# Shaping a nanobody against a Sphingomonas hemerythrin domain

A leucine on a helix sits at the centre of this site, with small alanines and glycines nearby and charged side chains around the rim. The target is a hemerythrin domain-containing protein from an unclassified Sphingomonas, and the binder is a nanobody. Every structure and outcome here is a prediction, and nothing rests on measured binding.

Target sequence: MSHHSLERLIGDHRRIVALATALADAAVDPHQRPHQLRDAVDGLLEAVIPHLANGDRDIYPRLLACNDDPDARAAHDAIRRFEGAAVDWLGYGAHWHEEAIMRDRAGFAEATAQLIDQLHARMRSENELLYPLALQASAIRLRA

Starting nanobody: EVQLVESGGGLVQAGGSLRLSCVASGIISSSGQMAWYRQPPGNERDWVATIRRSITAYADSVKGRFTVSRDNAKNTLYLQMNSLEPEDTATYYCWDSANNIWGQGTLVTVSS

In silico complex, binder last:
């Protein structure tokens, strides 16, 4: 059983949603300066990367080992779609250094929107499918 | 004033190895993202590898051959480069996201 709890994981999602929403709004606001945008990116990366990596390391392998649950196929398909997301966010963070944002503001806004959409889809699938299965499989606990 | 100084570049034959170091001359965030970039002669600067805490990512062209690591006690970022190819010839730069600073670079030349 991992040391993660559903209560903590959902709390992470709420924090990540708040940070992602703020970044998405800032990315299309022409009054935001590149260093402010970079700070917002860094804040989101600090929240999202460890959360995704912990799930990939501690939770998803246990779900992939569960083959006799009616939802196992759906869970496996969802996990395959999410594969590499923490690495994608880390690459986004390297690519969009302050000078890159300054040079291509529109590209930054587009890349940001695409990754945030993917993140929302992942978190929704986690809330609705993967975390309930993880709780049933004793891969996570209800409360810390 | 925080500065980054790269070292470890040089001339190496194809198939060889080099280890690059990037030493920070001040306090840098232990939780910030750091990265290696490279600029081949006559080309733009390309991303190579990045690390945040213990999580790493690599450009496809270097996966399996290069390893990025970080020693926070020494304020040093490393790039272990194995199985070097002539296409790896470039000036390699270190970047620290928290301070938005770049090093001056270290030249790697891989001969055939």

Numbering runs sequentially along each chain, with no antibody scheme. The central leucine is target L90, initially surrounded by binder Q33 from CDR1 and T50, R52, I55 and A57 from CDR2. The binder's framework residues Y37, W47 and W102, together with W95 of CDR3, cover target A94 and H97. Each mutant is compared with the parent, meaning the best design up to that point.

## 1. Q33→H

Q33→H in CDR1 is far inferior by the score. The glutamine lies against target L90 and G93 and hydrogen-bonds to the L90 backbone. The histidine mutant cannot be placed reliably, perhaps because a rigid ring cannot reproduce the reach of a flexible amide. Q33 stays.

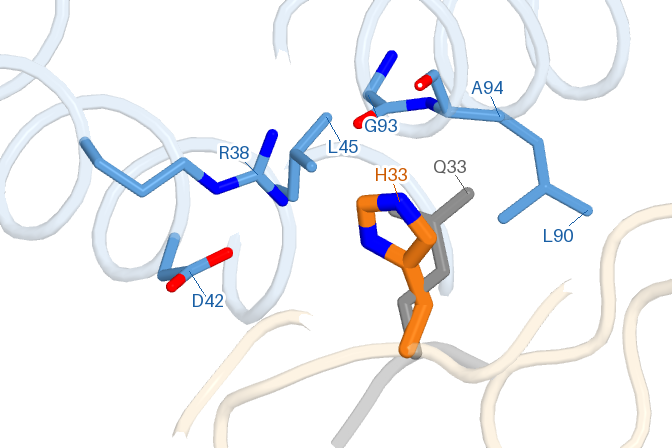
Q33→H overlaid on the parent's pose near target L90, G93 and A94, with the old side chain gray, the new one orange and target residues blue. Each close-up shows one of several predicted models, with close polar atoms joined by dashes; the discussion ignores those that don't recur across predictions.

## 2. R52→H/I55→V/A57→F

The CDR2 mutant R52→H/I55→V/A57→F scores far below the parent and is dropped. All three original residues touch target L90, while R52 also reaches L45 and I55 reaches A53. The mutant has no dependable binding geometry, and this comparison cannot say which replacement is responsible.

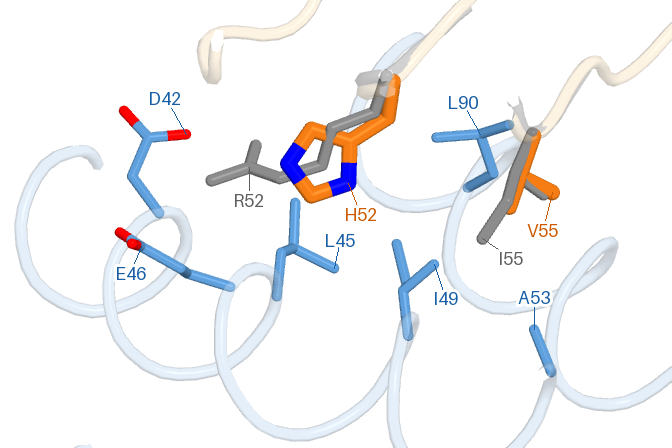
R52→H and I55→V overlaid on the parent's pose near target L45, I49, A53 and L90.

## 3. S97→Y

With S97→Y in CDR3, the design is much inferior by the score. The serine only grazes target R38 and D42, yet tyrosine leaves the pose uncertain. Light contact evidently need not mean room for an aromatic ring. The serine is kept.

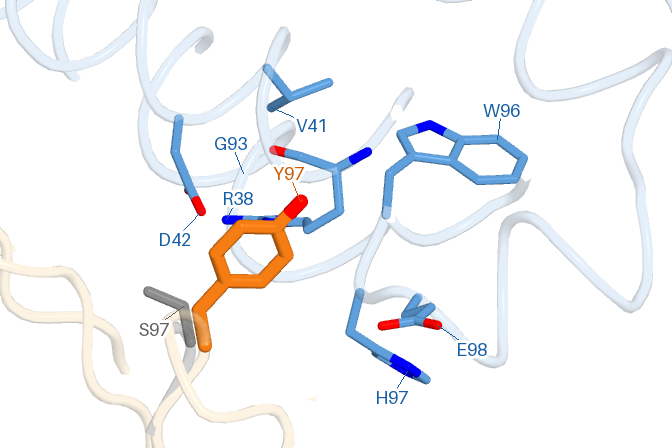
S97→Y overlaid on the parent's pose near target R38, D42 and H97.

## 4. N100→S

N100→S, also in CDR3, scores as inferior. The asparagine hydrogen-bonds to target E98, and the shorter serine may fall short of that carboxylate. The mutant's placement is too uncertain to confirm this, and N100 remains.

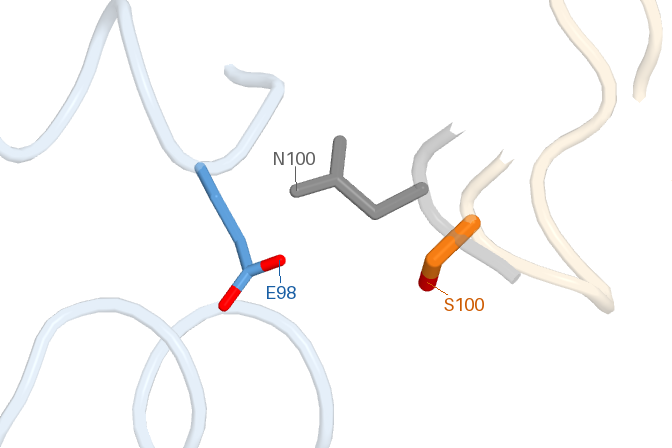
N100→S beside target E98.

## 5. T50→V

T50→V in CDR2 is far superior by the score and becomes the parent. Both side chains rest against target L90 and A94, but valine has a methyl where threonine has a hydroxyl. That plausibly spares the cost of burying a polar group on a nonpolar surface. Nearby, binder W47 gains contact with target H95 and binder R52 with I49, while binder W95 loses A94.

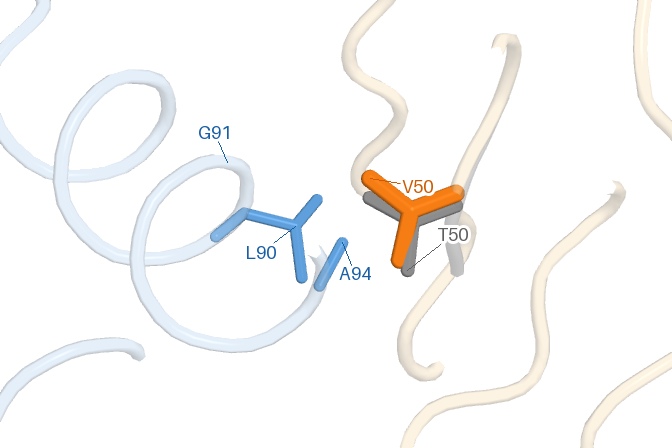
T50→V beside target L90, G91 and A94.

## 6. A57→F

On its own, the CDR2 replacement A57→F gives a greatly inferior score. Alanine meets target L90 with a single methyl, and phenylalanine yields no trustworthy pose, suggesting a tight space. This replacement could account for the result of mutant 2, although it does not clear the other two. A57 is retained.

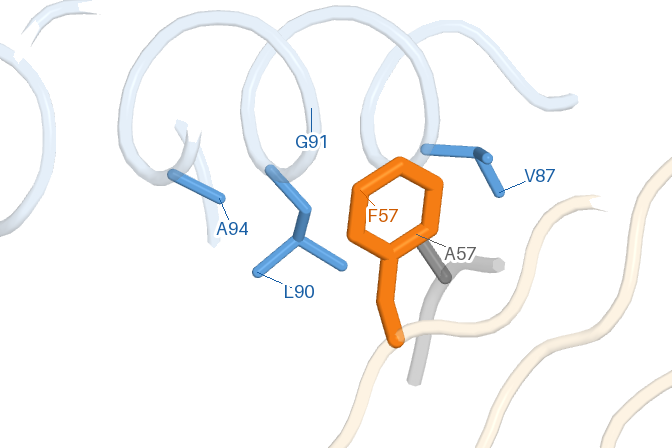
A57→F beside target V87, L90, G91 and A94.

## 7. S31→T/R52→Y/I55→V

S31→T/R52→Y/I55→V, spanning CDR1 and CDR2, is superior by the score, and all three replacements carry forward. In the parent, binder R52 forms a salt bridge with target E46 and touches I49, P50 and L90. Tyrosine keeps only I49 and P50. Binder V55 holds the isoleucine's contact with L90 and adds I49, whereas T31 makes no lasting contact where serine brushed E46. The arginine's salt bridge is therefore dispensable in this combination, but no single replacement can take the credit.

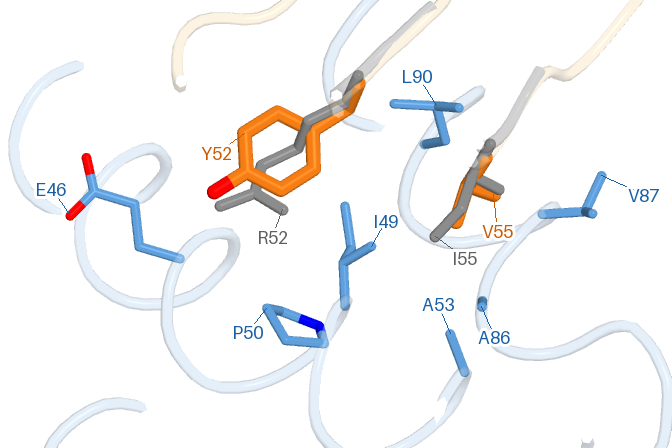
R52→Y and I55→V beside target E46, I49, P50 and L90.

## 8. V50→T

Restoring threonine with V50→T makes the design far inferior by the score. Position 50 still touches target L90 and A94, and binder V55 gains V87. However, binder Q33 loses a hydrogen bond to target R38, W47 loses target H95, and W102 loses target H97. The preference for methyl over hydroxyl now holds in two backgrounds, and V50 stays.

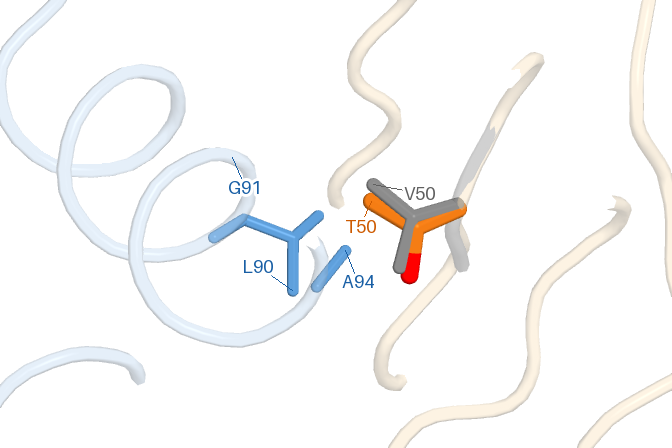
V50→T beside target L90, G91 and A94.

## 9. A57→P

The score puts A57→P far beneath the parent. Proline keeps target L90 and adds V87, and binder E44 gains a salt bridge with target R103. In exchange, binder V50 loses both L90 and A94, and binder Y52 loses P50. The proline ring may distort CDR2 or prop it away from the helix, so that peripheral contacts replace central ones. Alanine remains.

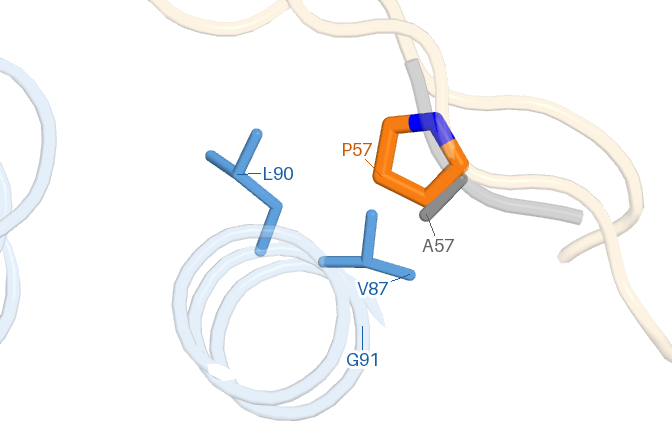
A57→P beside target V87, L90 and G91.

## 10. Q33→Y

Q33→Y is heavily inferior by the score and is discarded. In this parent, the glutamine hydrogen-bonds to both target R38 and the L90 backbone while lying against L90 and G93. Tyrosine, like histidine earlier, leaves the complex poorly defined. This spot seems to need a slender polar side chain.

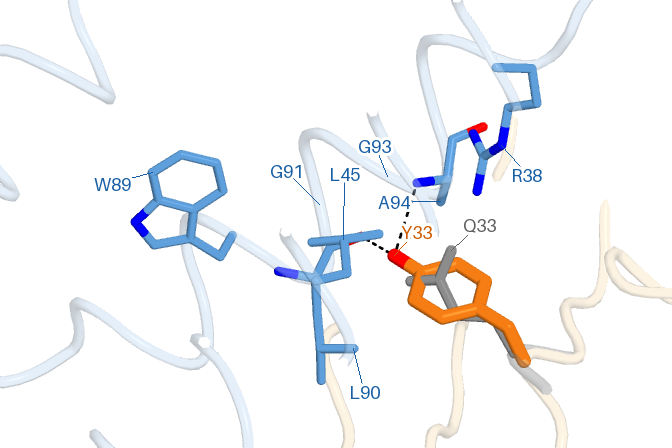
Q33→Y beside target R38, L90, G93 and A94.

## 11. Y52→M

Y52→M in CDR2 earns a superior score and becomes the parent. Tyrosine touches target I49 and P50, whereas methionine spreads across L45, E46, I49 and L90. A flexible, nonpolar chain probably follows the surface between these helical residues more closely than a flat ring. Binder R53 now covers P50 and forms a salt bridge with E46, and binder S97 gains a hydrogen bond to target R38.

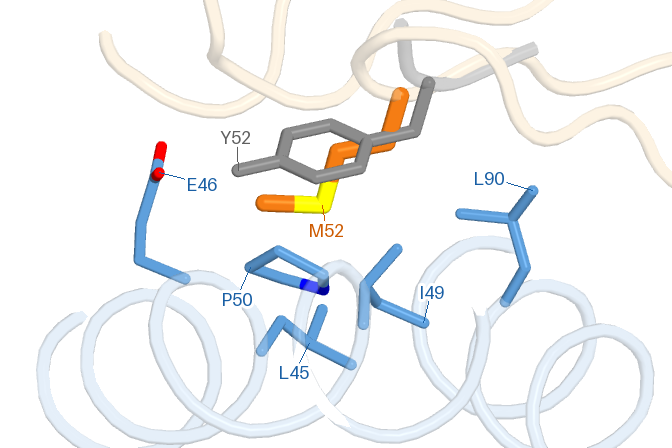
Y52→M beside target L45, E46, I49, P50 and L90.

## 12. W95→Y

By the score, W95→Y in CDR3 is inferior. Tryptophan spans target R38 and H97, but the smaller tyrosine reaches only H97. Binder Q33 also loses both hydrogen bonds, and binder R53 loses its salt bridge with E46. The broad indole may help hold R38 and the surrounding interface in place. W95 is kept.

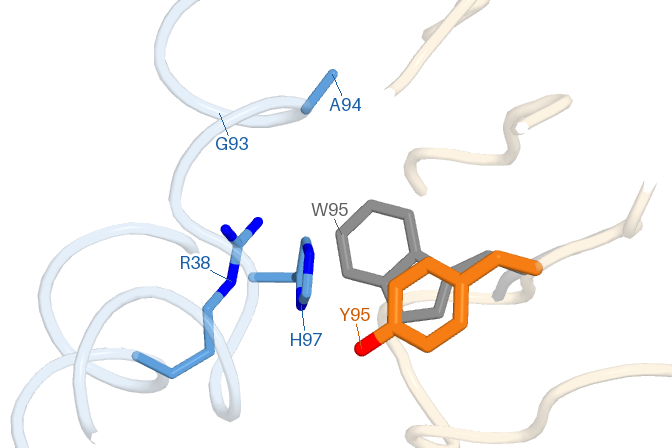
W95→Y beside target R38, G93, A94 and H97.

## 13. S97→Y

Repeated in the current parent, S97→Y again scores as far inferior. The serine now hydrogen-bonds to target R38 and D42, and the tyrosine mutant has no convincing pose. Because the same replacement also fares badly when serine only grazes those residues, bulk is a likelier cause than lost hydrogen bonds alone. S97 stays.

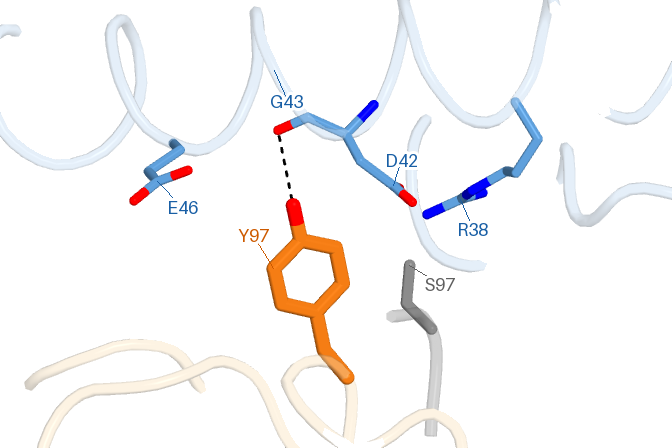
S97→Y beside target R38, D42 and E46.

## 14. T56→E

T56→E in CDR2 leaves the score essentially level. Both side chains merely skim target V87 and L90, so the added charge probably faces solvent. Binder V55 gains contact with V87 to no evident advantage, and the parent keeps T56.

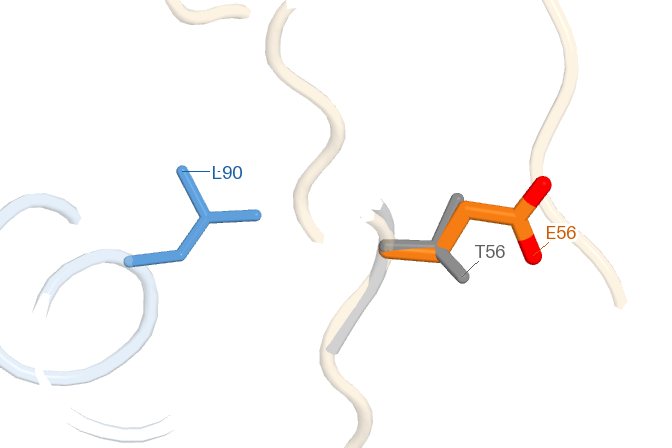
T56→E near target L90.

## 15. I51→S/S54→G/N100→D

The mutant I51→S/S54→G/N100→D, in CDR2 and CDR3, is inferior by the score and is set aside. Binder positions 51 and 54 give up faint contacts with target L90 and R57, respectively. At binder position 100, the hydrogen bond to target E98 gives way to two negative charges close together. Repulsion is a reasonable suspect, but the CDR2 replacements may also contribute.

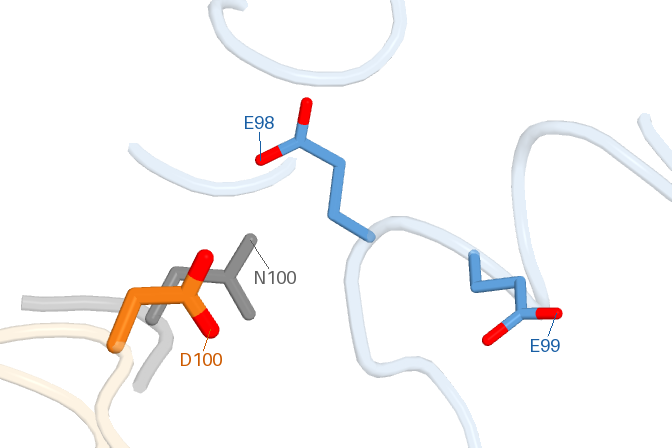
N100→D beside target E98 and E99.

## 16. V50→N

V50→N proves far inferior by the score, so valine remains. Asparagine still touches target L90 and A94 and even hydrogen-bonds to the L90 backbone, while binder Q33 gains a bond to the A94 backbone. Binder W47, however, loses target G91 and H95. As with threonine, a polar group seems ill suited here, and extra hydrogen bonds do not compensate.

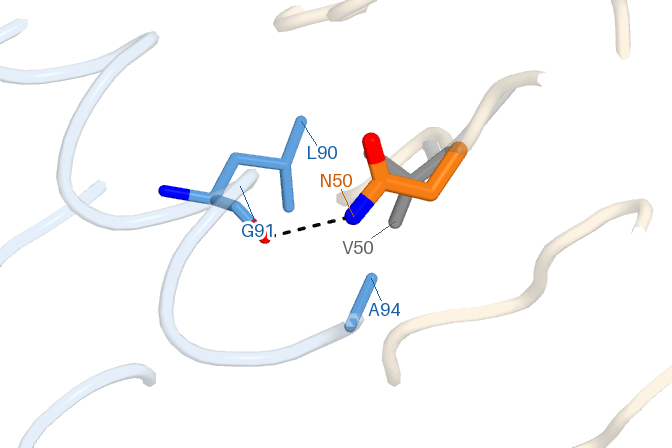
V50→N beside target L90, G91 and A94.

## The resulting design

Mutant 11 is the best overall. It differs from the start by S31→T/T50→V/R52→M/I55→V, is far superior to it by the score, and has a confidently predicted interface. In this final model, binder T31 also hydrogen-bonds to target E46.

Final nanobody: EVQLVESGGGLVQAGGSLRLSCVASGIISSTGQMAWYRQPPGNERDWVAVIMRSVTAYADSVKGRFTVSRDNAKNTLYLQMNSLEPEDTATYYCWDSANNIWGQGTLVTVSS

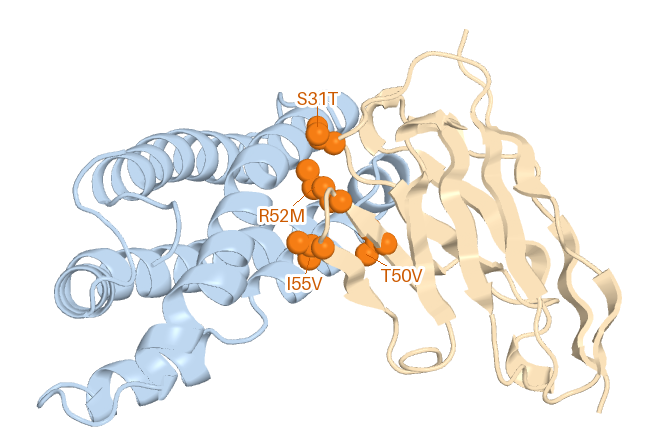
The whole final complex, with the target pale blue, the binder pale orange and the side chains that differ from the start as orange spheres.

## What the target wants

The predictions favor a close, nonpolar fit around target L90, A94 and I49. On the binder, that means valine at 50, flexible methionine at 52 and small alanine at 57. V55 joins this cluster, although its own contribution is never isolated. The binder's aromatic residues Y37, W47, W95 and W102 cover the stretch from target G91 to H97, with tryptophan preferred to tyrosine at 95.

Around that core, the models favor well-sized polar partners: binder Q33 for target R38 and the L90 backbone, S97 for R38 and D42, and N100 for E98. Binder R53 supplies a positive charge opposite target E46, while position 56 tolerates glutamate.

They disfavor polar residues at binder position 50, aromatic rings at 33, 57 and 97, and proline at 57. Serine at 100 also fares worse, and an acid there is probably best avoided. A new hydrogen bond or salt bridge is not expected to pay off when it costs the fit at the centre of the site.